A protein surface that mixes charged side chains, greasy ones and exposed backbone sets a binder an awkward chemical problem. Covering the greasy parts also strips water from the polar groups beside them, which then need new partners. The UPF0235 protein LA_1736, from Leptospira interrogans serogroup Icterohaemorrhagiae serovar Lai, has such a site, spread over strands, a helix and nearby loops.

The target sequence, possibly a single domain of the protein, was: MKFTVYVKPNSKKVFFRKEEDGVLTIAVREPALEGKANEAVIESISKEMKVPKSKIRILSGQKNKKKIIEIDL

The binder was a 124-residue nanobody (VHH), which started as: EVQLVESGGGLVQPGGSLRLSCAASGFTIKDWWMSWVRQAPGKGLEWIGRILLAGNTDYNPSLKSLVTISRDNSKNTLYLQMNSLRAEDTATYYCAKVSFYGSGSNPLDGIDYWGQGTTVTVSS

Computed backbone of the complex, before any changes:
Amino acid sequence: MKFTVYVKPNSKKVFFRKEEDGVLTIAVREPALEGKANEAVIESISKEMKVPKSKIRILSGQKNKKKIIEIDL
Amino acid sequence: EVQLVESGGGLVQPGGSLRLSCAASGFTIKDWWMSWVRQAPGKGLEWIGRILLAGNTDYNPSLKSLVTISRDNSKNTLYLQMNSLRAEDTATYYCAKVSFYGSGSNPLDGIDYWGQGTTVTVSS
Repeated sequence: MKFTVYVKPNSKKVFFRKEEDGVLTIAVREPALEGKANEAVIESISKEMKVPKSKIRILSGQKNKKKIIEIDL
Repeated sequence: EVQLVESGGGLVQPGGSLRLSCAASGFTIKDWWMSWVRQAPGKGLEWIGRILLAGNTDYNPSLKSLVTISRDNSKNTLYLQMNSLRAEDTATYYCAKVSFYGSGSNPLDGIDYWGQGTTVTVSS
């Protein structure tokens, strides 16, 4: 399953929000630097959806706040 | 238009069981977090549990042994199974569509739509 995800780095709280159009917003505490936010997003999805990290892939937008993420559910 | 319609409430004796239904329209329940919430007479809202996007469930620890949340995606319907009911379980039970989930946040946050509720009375 593929999701359009907007990542909010440097957040005070970790949260997930789903918009009516299906877009996910994922807030993480980590900064956007050097892929730290990407690792935090994968970790957050793994915990929230109870899915192994190996089933979560960032397909596009590795350097961008707007990402396409595939989750094998 | 989003609508949530709870049913299955009624009078039940202590120790009994009851299954509540929540028929959803205007959206597809498998695509959203969904919660059950209750309000006892004269008291505040108490979160019972939720079903996550992947279909896993998360429960209020104080109620975990008494409740089970499930869904039937072909009927767009959410269920709450309640067992070993006690007088303190008397409440109006609400189904809720949720667009926000934060670890460590109040589980009542992020509710977009509420149903009208179905009343459960546990009385001998």

Residues are numbered sequentially along each chain, not by an antibody scheme. Every structure and binding outcome here was computed, and none was measured in an experiment. Each design was made from the parent sequence, meaning the best one up to that point. The first parent sequence was the starting nanobody, which could not be placed on the target with confidence.

The first design, D31E+L52N+V98I, finished about level with the parent sequence in the prediction. The backbone of Glu31, in the binder's CDR1 loop, hydrogen-bonded to target Lys18. Asn52 in CDR2 bonded to the backbone of target Glu48 and Met49 and rested against Met49, while Ile98 in CDR3 found no lasting partner. These contacts did not add up to a net gain.

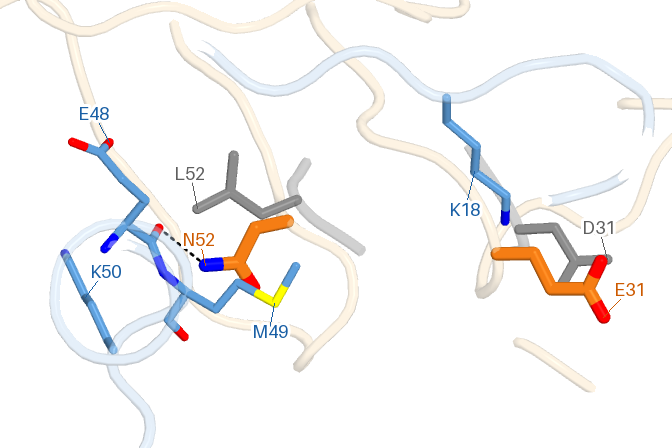
L52N and D31E are shown with target Lys18, Glu48, Met49 and Lys50, with old side chains in gray, new ones in orange and target residues in blue. Only one of the repeated predictions is pictured each time, with dashes for its possible hydrogen bonds; the text goes by what most predictions agree on, which may be fewer bonds.

With F100Y, predicted affinity was lower. The mutation added a hydroxyl to an aromatic ring in CDR3, but neither version docked reliably, so no contact explained the drop.

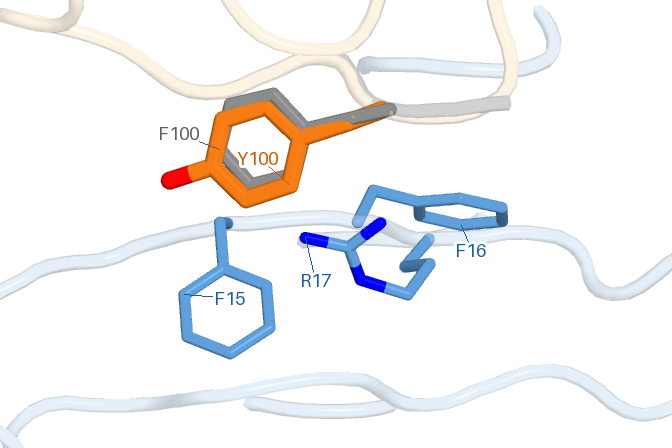
F100Y appears beside target Phe15, Phe16 and Arg17.

L52N+V98T+F100Y left the prediction essentially unchanged. All three mutations made the binder's loops more polar, yet its position on the target remained uncertain, and their separate effects could not be read.

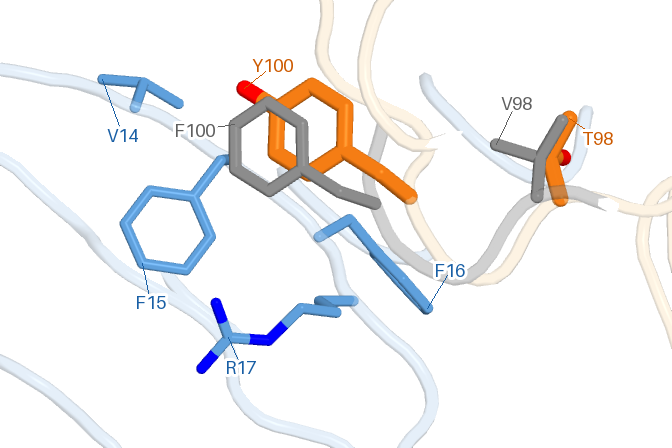
F100Y and V98T are drawn with target Val14, Phe15, Phe16 and Arg17.

W33H+Y101I+G102E came out behind in the prediction. It shrank an aromatic residue in CDR1, removed another from CDR3 and put an acid in place of a flexible glycine. Without a dependable complex before or after, the loss could not be assigned to any one of them.

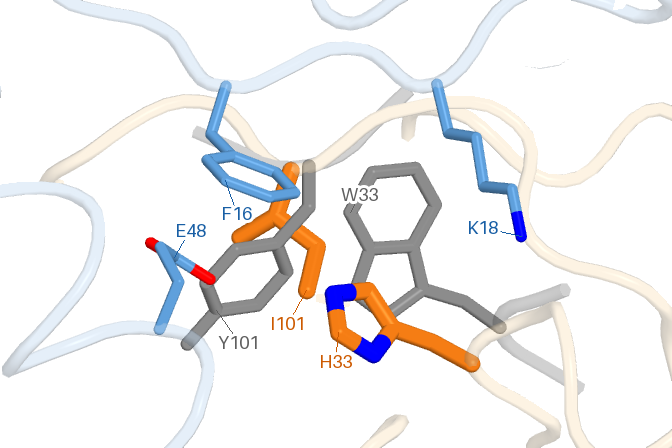
Y101I and W33H appear with target Phe16, Lys18 and Glu48.

For D31E+S99I+Y101L, predicted affinity was slightly lower. A longer acid in CDR1 and two aliphatic side chains in CDR3 still gave no settled binding mode, and the starting nanobody remained the parent sequence.

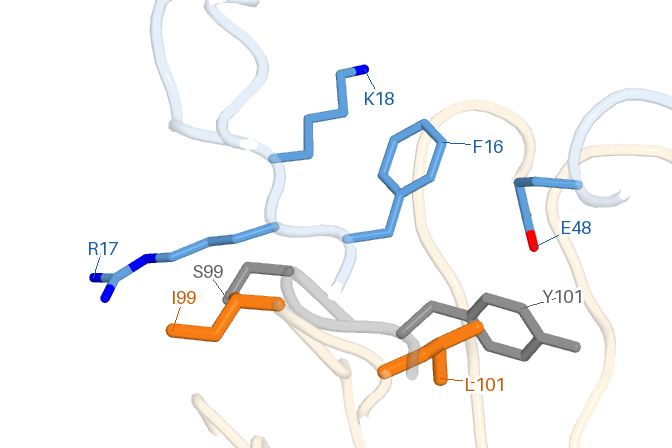
Y101L and S99I are shown near target Phe16, Arg17, Lys18 and Glu48.

L52N on its own came out far ahead in the prediction and was carried forward. The binder now took up a well-defined position, with Asn52 hydrogen-bonding to the backbone of target Glu48 and Met49 and packing against Met49. Those residues lie at the end of a helix, where backbone carbonyls often lack partners. An amide can donate hydrogen bonds to them and leucine cannot, which probably explains the gain. The two earlier designs containing L52N had only drawn level, suggesting that their other mutations cancelled its benefit.

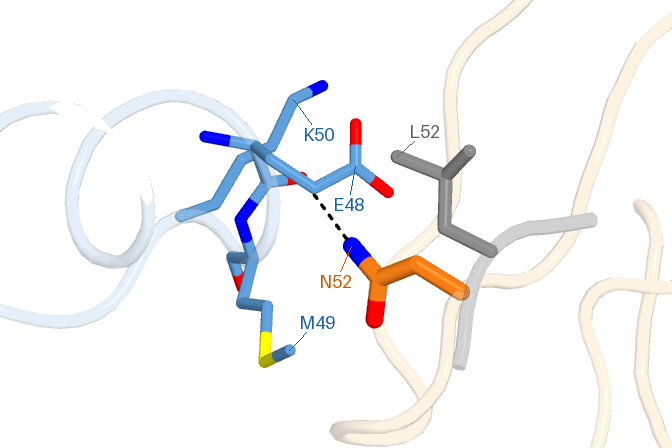
L52N is drawn beside target Glu48, Met49 and Lys50.

On this new parent sequence, W33F made little difference to predicted affinity. Trp33 in CDR1 had lain against target Phe16, Leu24 and Glu48 and hydrogen-bonded to Glu48. Phe33 lost that bond but touched target Phe16, Lys18, Leu24 and Met49. Elsewhere, binder Ser103 picked up bonds to target Glu48 and binder Gly104 paired with the backbone of target Val14, while CDR2 gave up some contacts. The changes seem to have balanced, and Trp33 stayed.

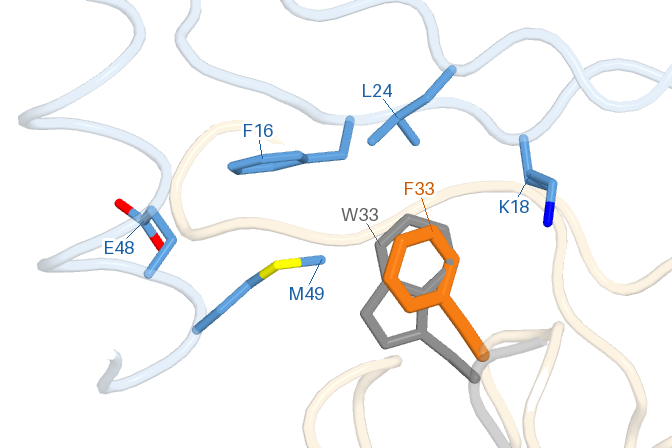
W33F is shown among target Phe16, Lys18, Leu24, Glu48 and Met49.

S99R put the design behind in the prediction. Like serine, the arginine in CDR3 made a backbone-to-backbone hydrogen bond with target Lys18, but it also brought a positive charge close to target Arg17. That repulsion plausibly outweighed a new salt bridge from binder Asp58 to target Lys50 and a new hydrogen bond from binder Tyr101 to target Glu48.

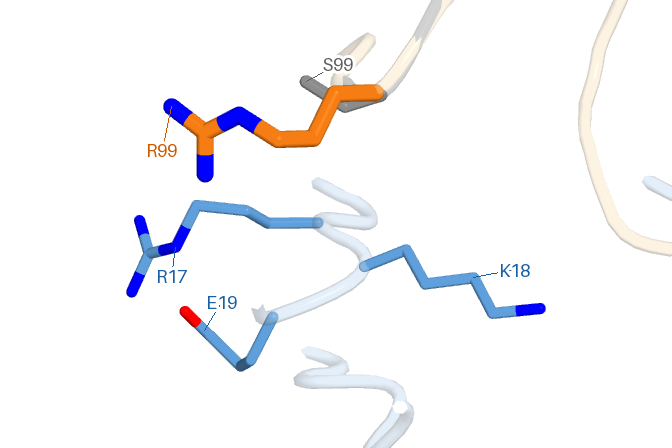
S99R appears with target Arg17, Lys18 and Glu19.

Predicted affinity was far lower after L53F. Leu53 in CDR2 had nestled into a hydrophobic patch formed by target Phe3, Leu24 and Met49, and with phenylalanine there the binder no longer docked convincingly. Both side chains are greasy, so the likely trouble was fitting a larger, rigid ring.

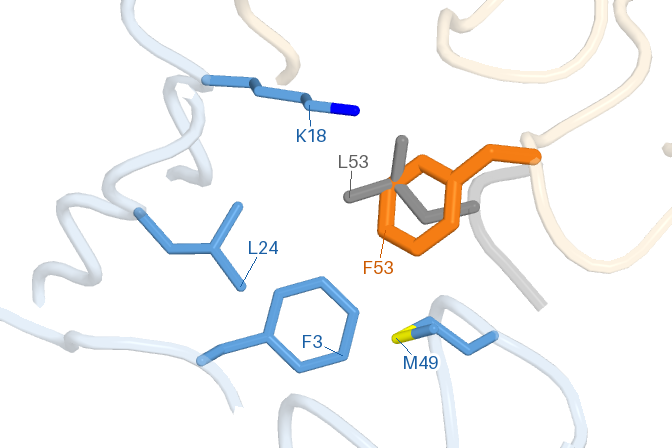
L53F is drawn with target Phe3, Lys18, Leu24 and Met49.

N52L+S99Y+G102T fell far behind in the prediction. It removed the amide that bonded to the target's helix end, enlarged Ser99 opposite target Lys18, and replaced Gly102, which had only grazed target Val14 and Phe15. No reliable complex remained. Losing Asn52 was a likely cause, given its effect alone, although the CDR3 mutations may have contributed.

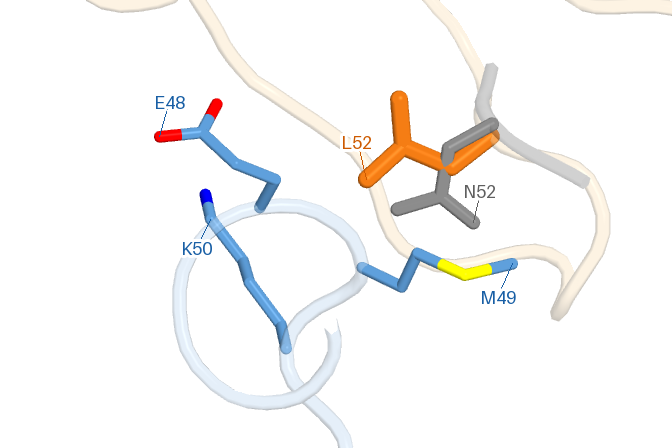
N52L is shown beside target Glu48, Met49 and Lys50.

D58I gave a much lower predicted affinity. Asp58 in CDR2 had made only glancing contact with target Lys50, yet replacing it left the binder's placement unresolved. So faint a contact hardly explains so large a loss, though a negative charge near that lysine may have mattered even without close packing.

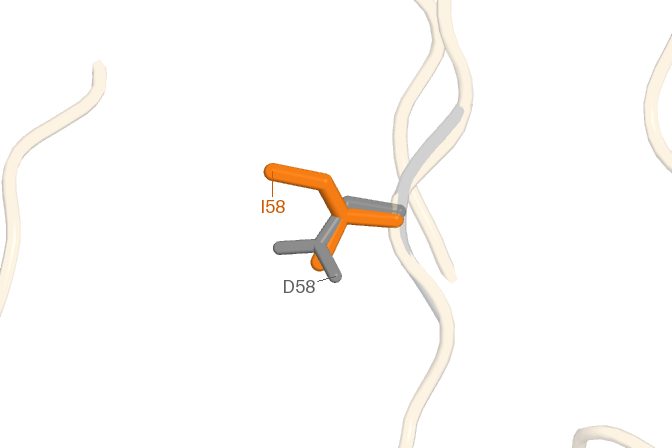
D58I is shown with the old binder laid onto the new pose and no target residue near enough to draw.

The Y101L design came out behind in the prediction. Tyr101 in CDR3 had paired its backbone with target Phe16 and leaned on both Phe16 and Glu48. Leucine kept the backbone bond and the Glu48 contact but no longer packed against Phe16. Binder Trp33 also lost its bond to target Glu48, and CDR2 lost some packing on target Met49 and Phe3. Despite new contacts elsewhere, the fit appeared to have loosened.

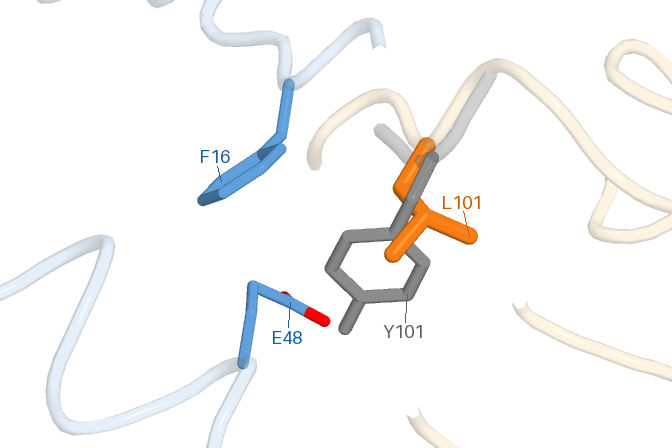
Y101L appears next to target Phe16 and Glu48.

With T57K, predicted affinity was far lower. Thr57 in CDR2 had hydrogen-bonded to target Lys50 through its backbone, and the lysine version had no trustworthy docked position. A backbone bond could in principle survive the swap, so the cause was unclear. Added positive charge in a loop facing Lys50, or a change in that loop's shape, might have been responsible.

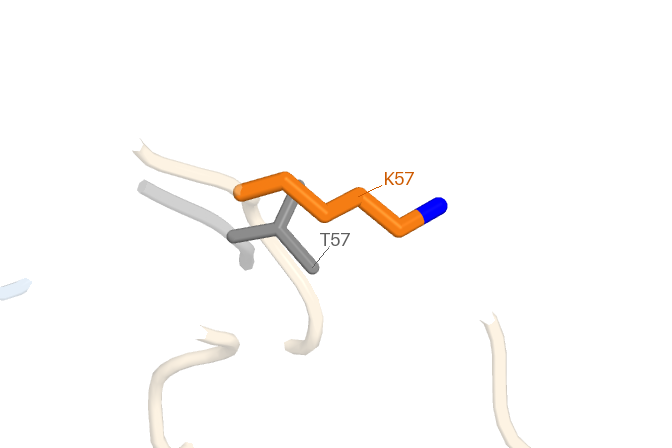
T57K is shown with no target residue close enough to be included.

D31I+D58W+F100Y ended far behind the parent sequence in the prediction. Asp31 had bonded through its backbone to target Lys18, Asp58 had brushed target Lys50, and Phe100 had rested on target Phe15 and Arg17. Afterwards the complex could not be modelled with confidence. Both F100Y and replacement of Asp58 had been unfavorable separately, so either could have played a part.

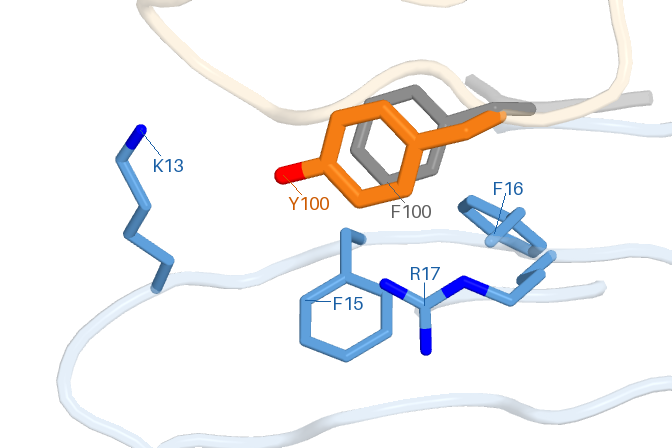
F100Y is drawn with target Lys13, Phe15, Phe16 and Arg17.

W33S sharply lowered predicted affinity. Serine is too small to cover target Phe16, Leu24 and Glu48 as tryptophan had, and the binder lost its defined position. Since phenylalanine had been tolerated here, aromatic bulk probably mattered more than the tryptophan's hydrogen bond.

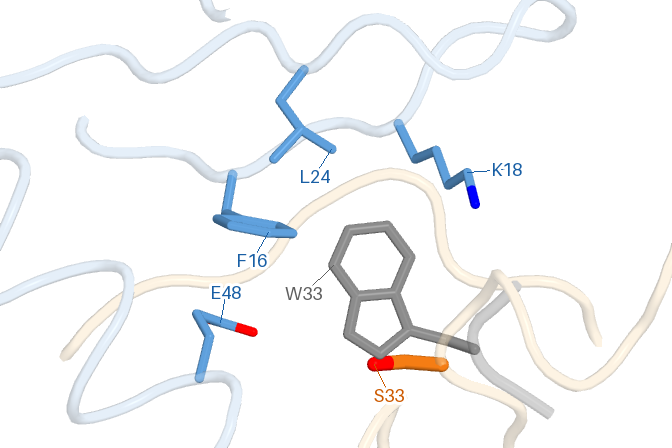
W33S appears with target Phe16, Lys18, Leu24 and Glu48.

F100E+Y101I+G102E came out far ahead in the prediction, and all three mutations joined L52N in the parent sequence. Glu100 kept the packing on target Phe15 and Arg17 and added a salt bridge to Arg17. Ile101 preserved the backbone bond with target Phe16, though not the tyrosine's packing. Glu102 lay against target Lys13 and Phe15, where glycine had offered very little, and binder Asp58 gained a salt bridge to target Lys50.

Acidic side chains plausibly suited this basic stretch of the target, but this design could not apportion the credit. Y101I and G102E had also been part of a losing design, with W33H and without Asn52 or Glu100, so their company evidently mattered.

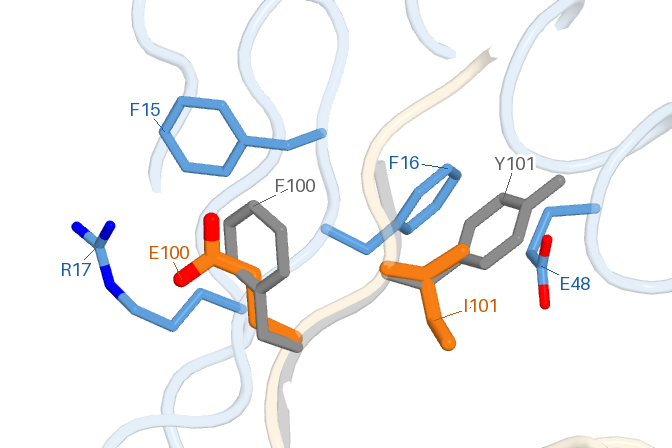
Y101I and F100E are shown with target Phe15, Phe16, Arg17 and Glu48.

The reversal I101Y made predicted affinity far lower. Tyrosine kept the backbone bond and again packed on target Phe16 and Glu48, but other contacts slipped: binder Trp33 left target Leu24, binder Leu53 left target Phe3, and binder Asn56 lost its bond to the backbone of target Lys50. Isoleucine therefore mattered in its own right in this background. Its beta-branched side chain may favor the extended shape needed for strand pairing, an advantage that leucine, tried earlier, would not share.

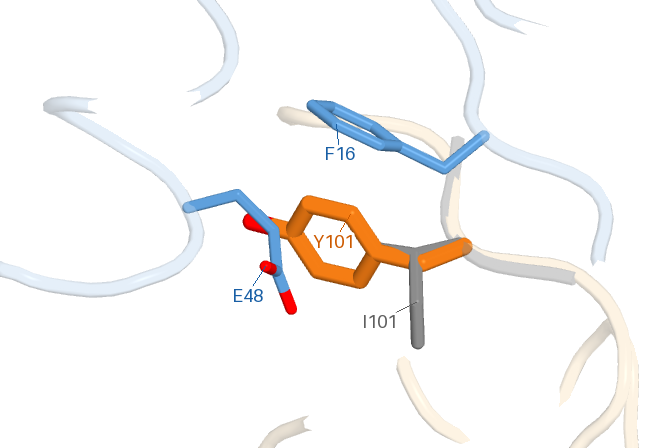
I101Y is drawn beside target Phe16 and Glu48.

With S103W, predicted affinity was higher, and the mutation was kept. Ser103 in CDR3 had touched only target Val14, through packing and a backbone-to-backbone bond. Tryptophan retained both, reached across target Phe16 to Ser44, Lys47 and Glu48 on the helix, and hydrogen-bonded to Glu48. The indole probably helped by covering the surface between strand and helix while giving the acid a partner.

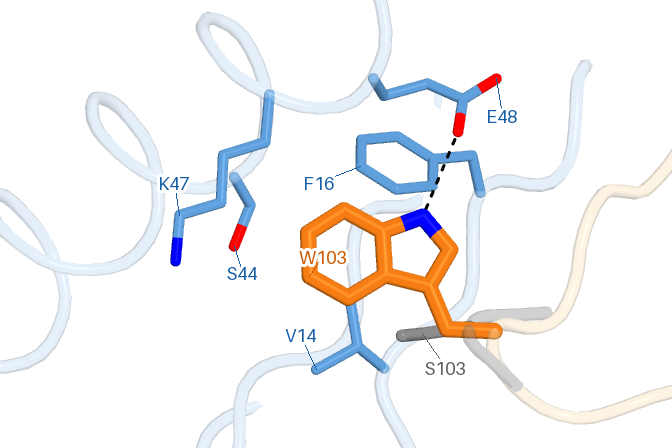
S103W appears among target Val14, Phe16, Ser44, Lys47 and Glu48.

The best design overall was thus L52N+F100E+Y101I+G102E+S103W, with a confidently modelled interface and a far higher predicted affinity than the starting nanobody. Its sequence was: EVQLVESGGGLVQPGGSLRLSCAASGFTIKDWWMSWVRQAPGKGLEWIGRINLAGNTDYNPSLKSLVTISRDNSKNTLYLQMNSLRAEDTATYYCAKVSEIEWGSNPLDGIDYWGQGTTVTVSS

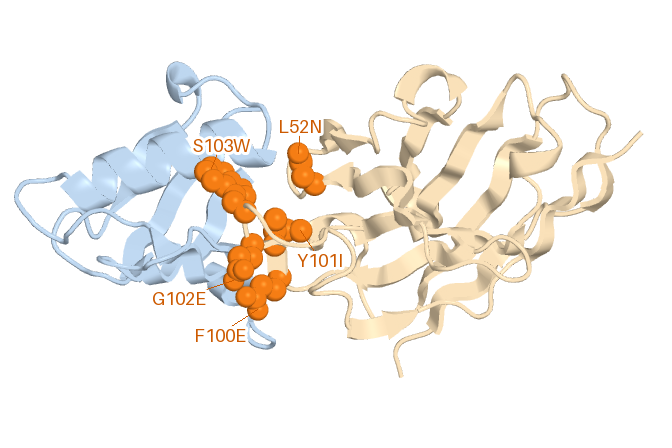
The whole final complex is shown with the target in pale blue, the binder in pale orange and side chains that differ from the start as orange spheres.

Taken together, the predictions favored a binder that held both the target's helix end and its exposed strand. At the helix end, they preferred a small hydrogen-bond donor, Asn52, facing the backbone of target Glu48 and Met49. Beside it, binder Leu53 fitted against target Phe3 and Met49, while binder Asn56, Thr57 and the acidic Asp58 engaged target Lys50. Binder position 33 called for an aromatic ring over target Phe16 and Leu24, with tryptophan and phenylalanine serving about equally.

Along the strand, the favored CDR3 paired the backbones of Ser99, Ile101 and Trp103 with target Lys18, Phe16 and Val14, respectively. Beta-branched isoleucine did best at 101, and a broad indole improved on serine at 103. Between them, Glu100 and Glu102 formed salt bridges with target Arg17 and Lys13 in the final model, although neither glutamate was tested alone.

The predictions argued against leucine at binder position 52, phenylalanine at 53, a tiny side chain at 33, a hydrophobic replacement for Asp58, tyrosine at 100, and tyrosine or leucine at 101. They also disfavored added positive charge at 57 and 99, in loops that already faced the target's lysines and arginine.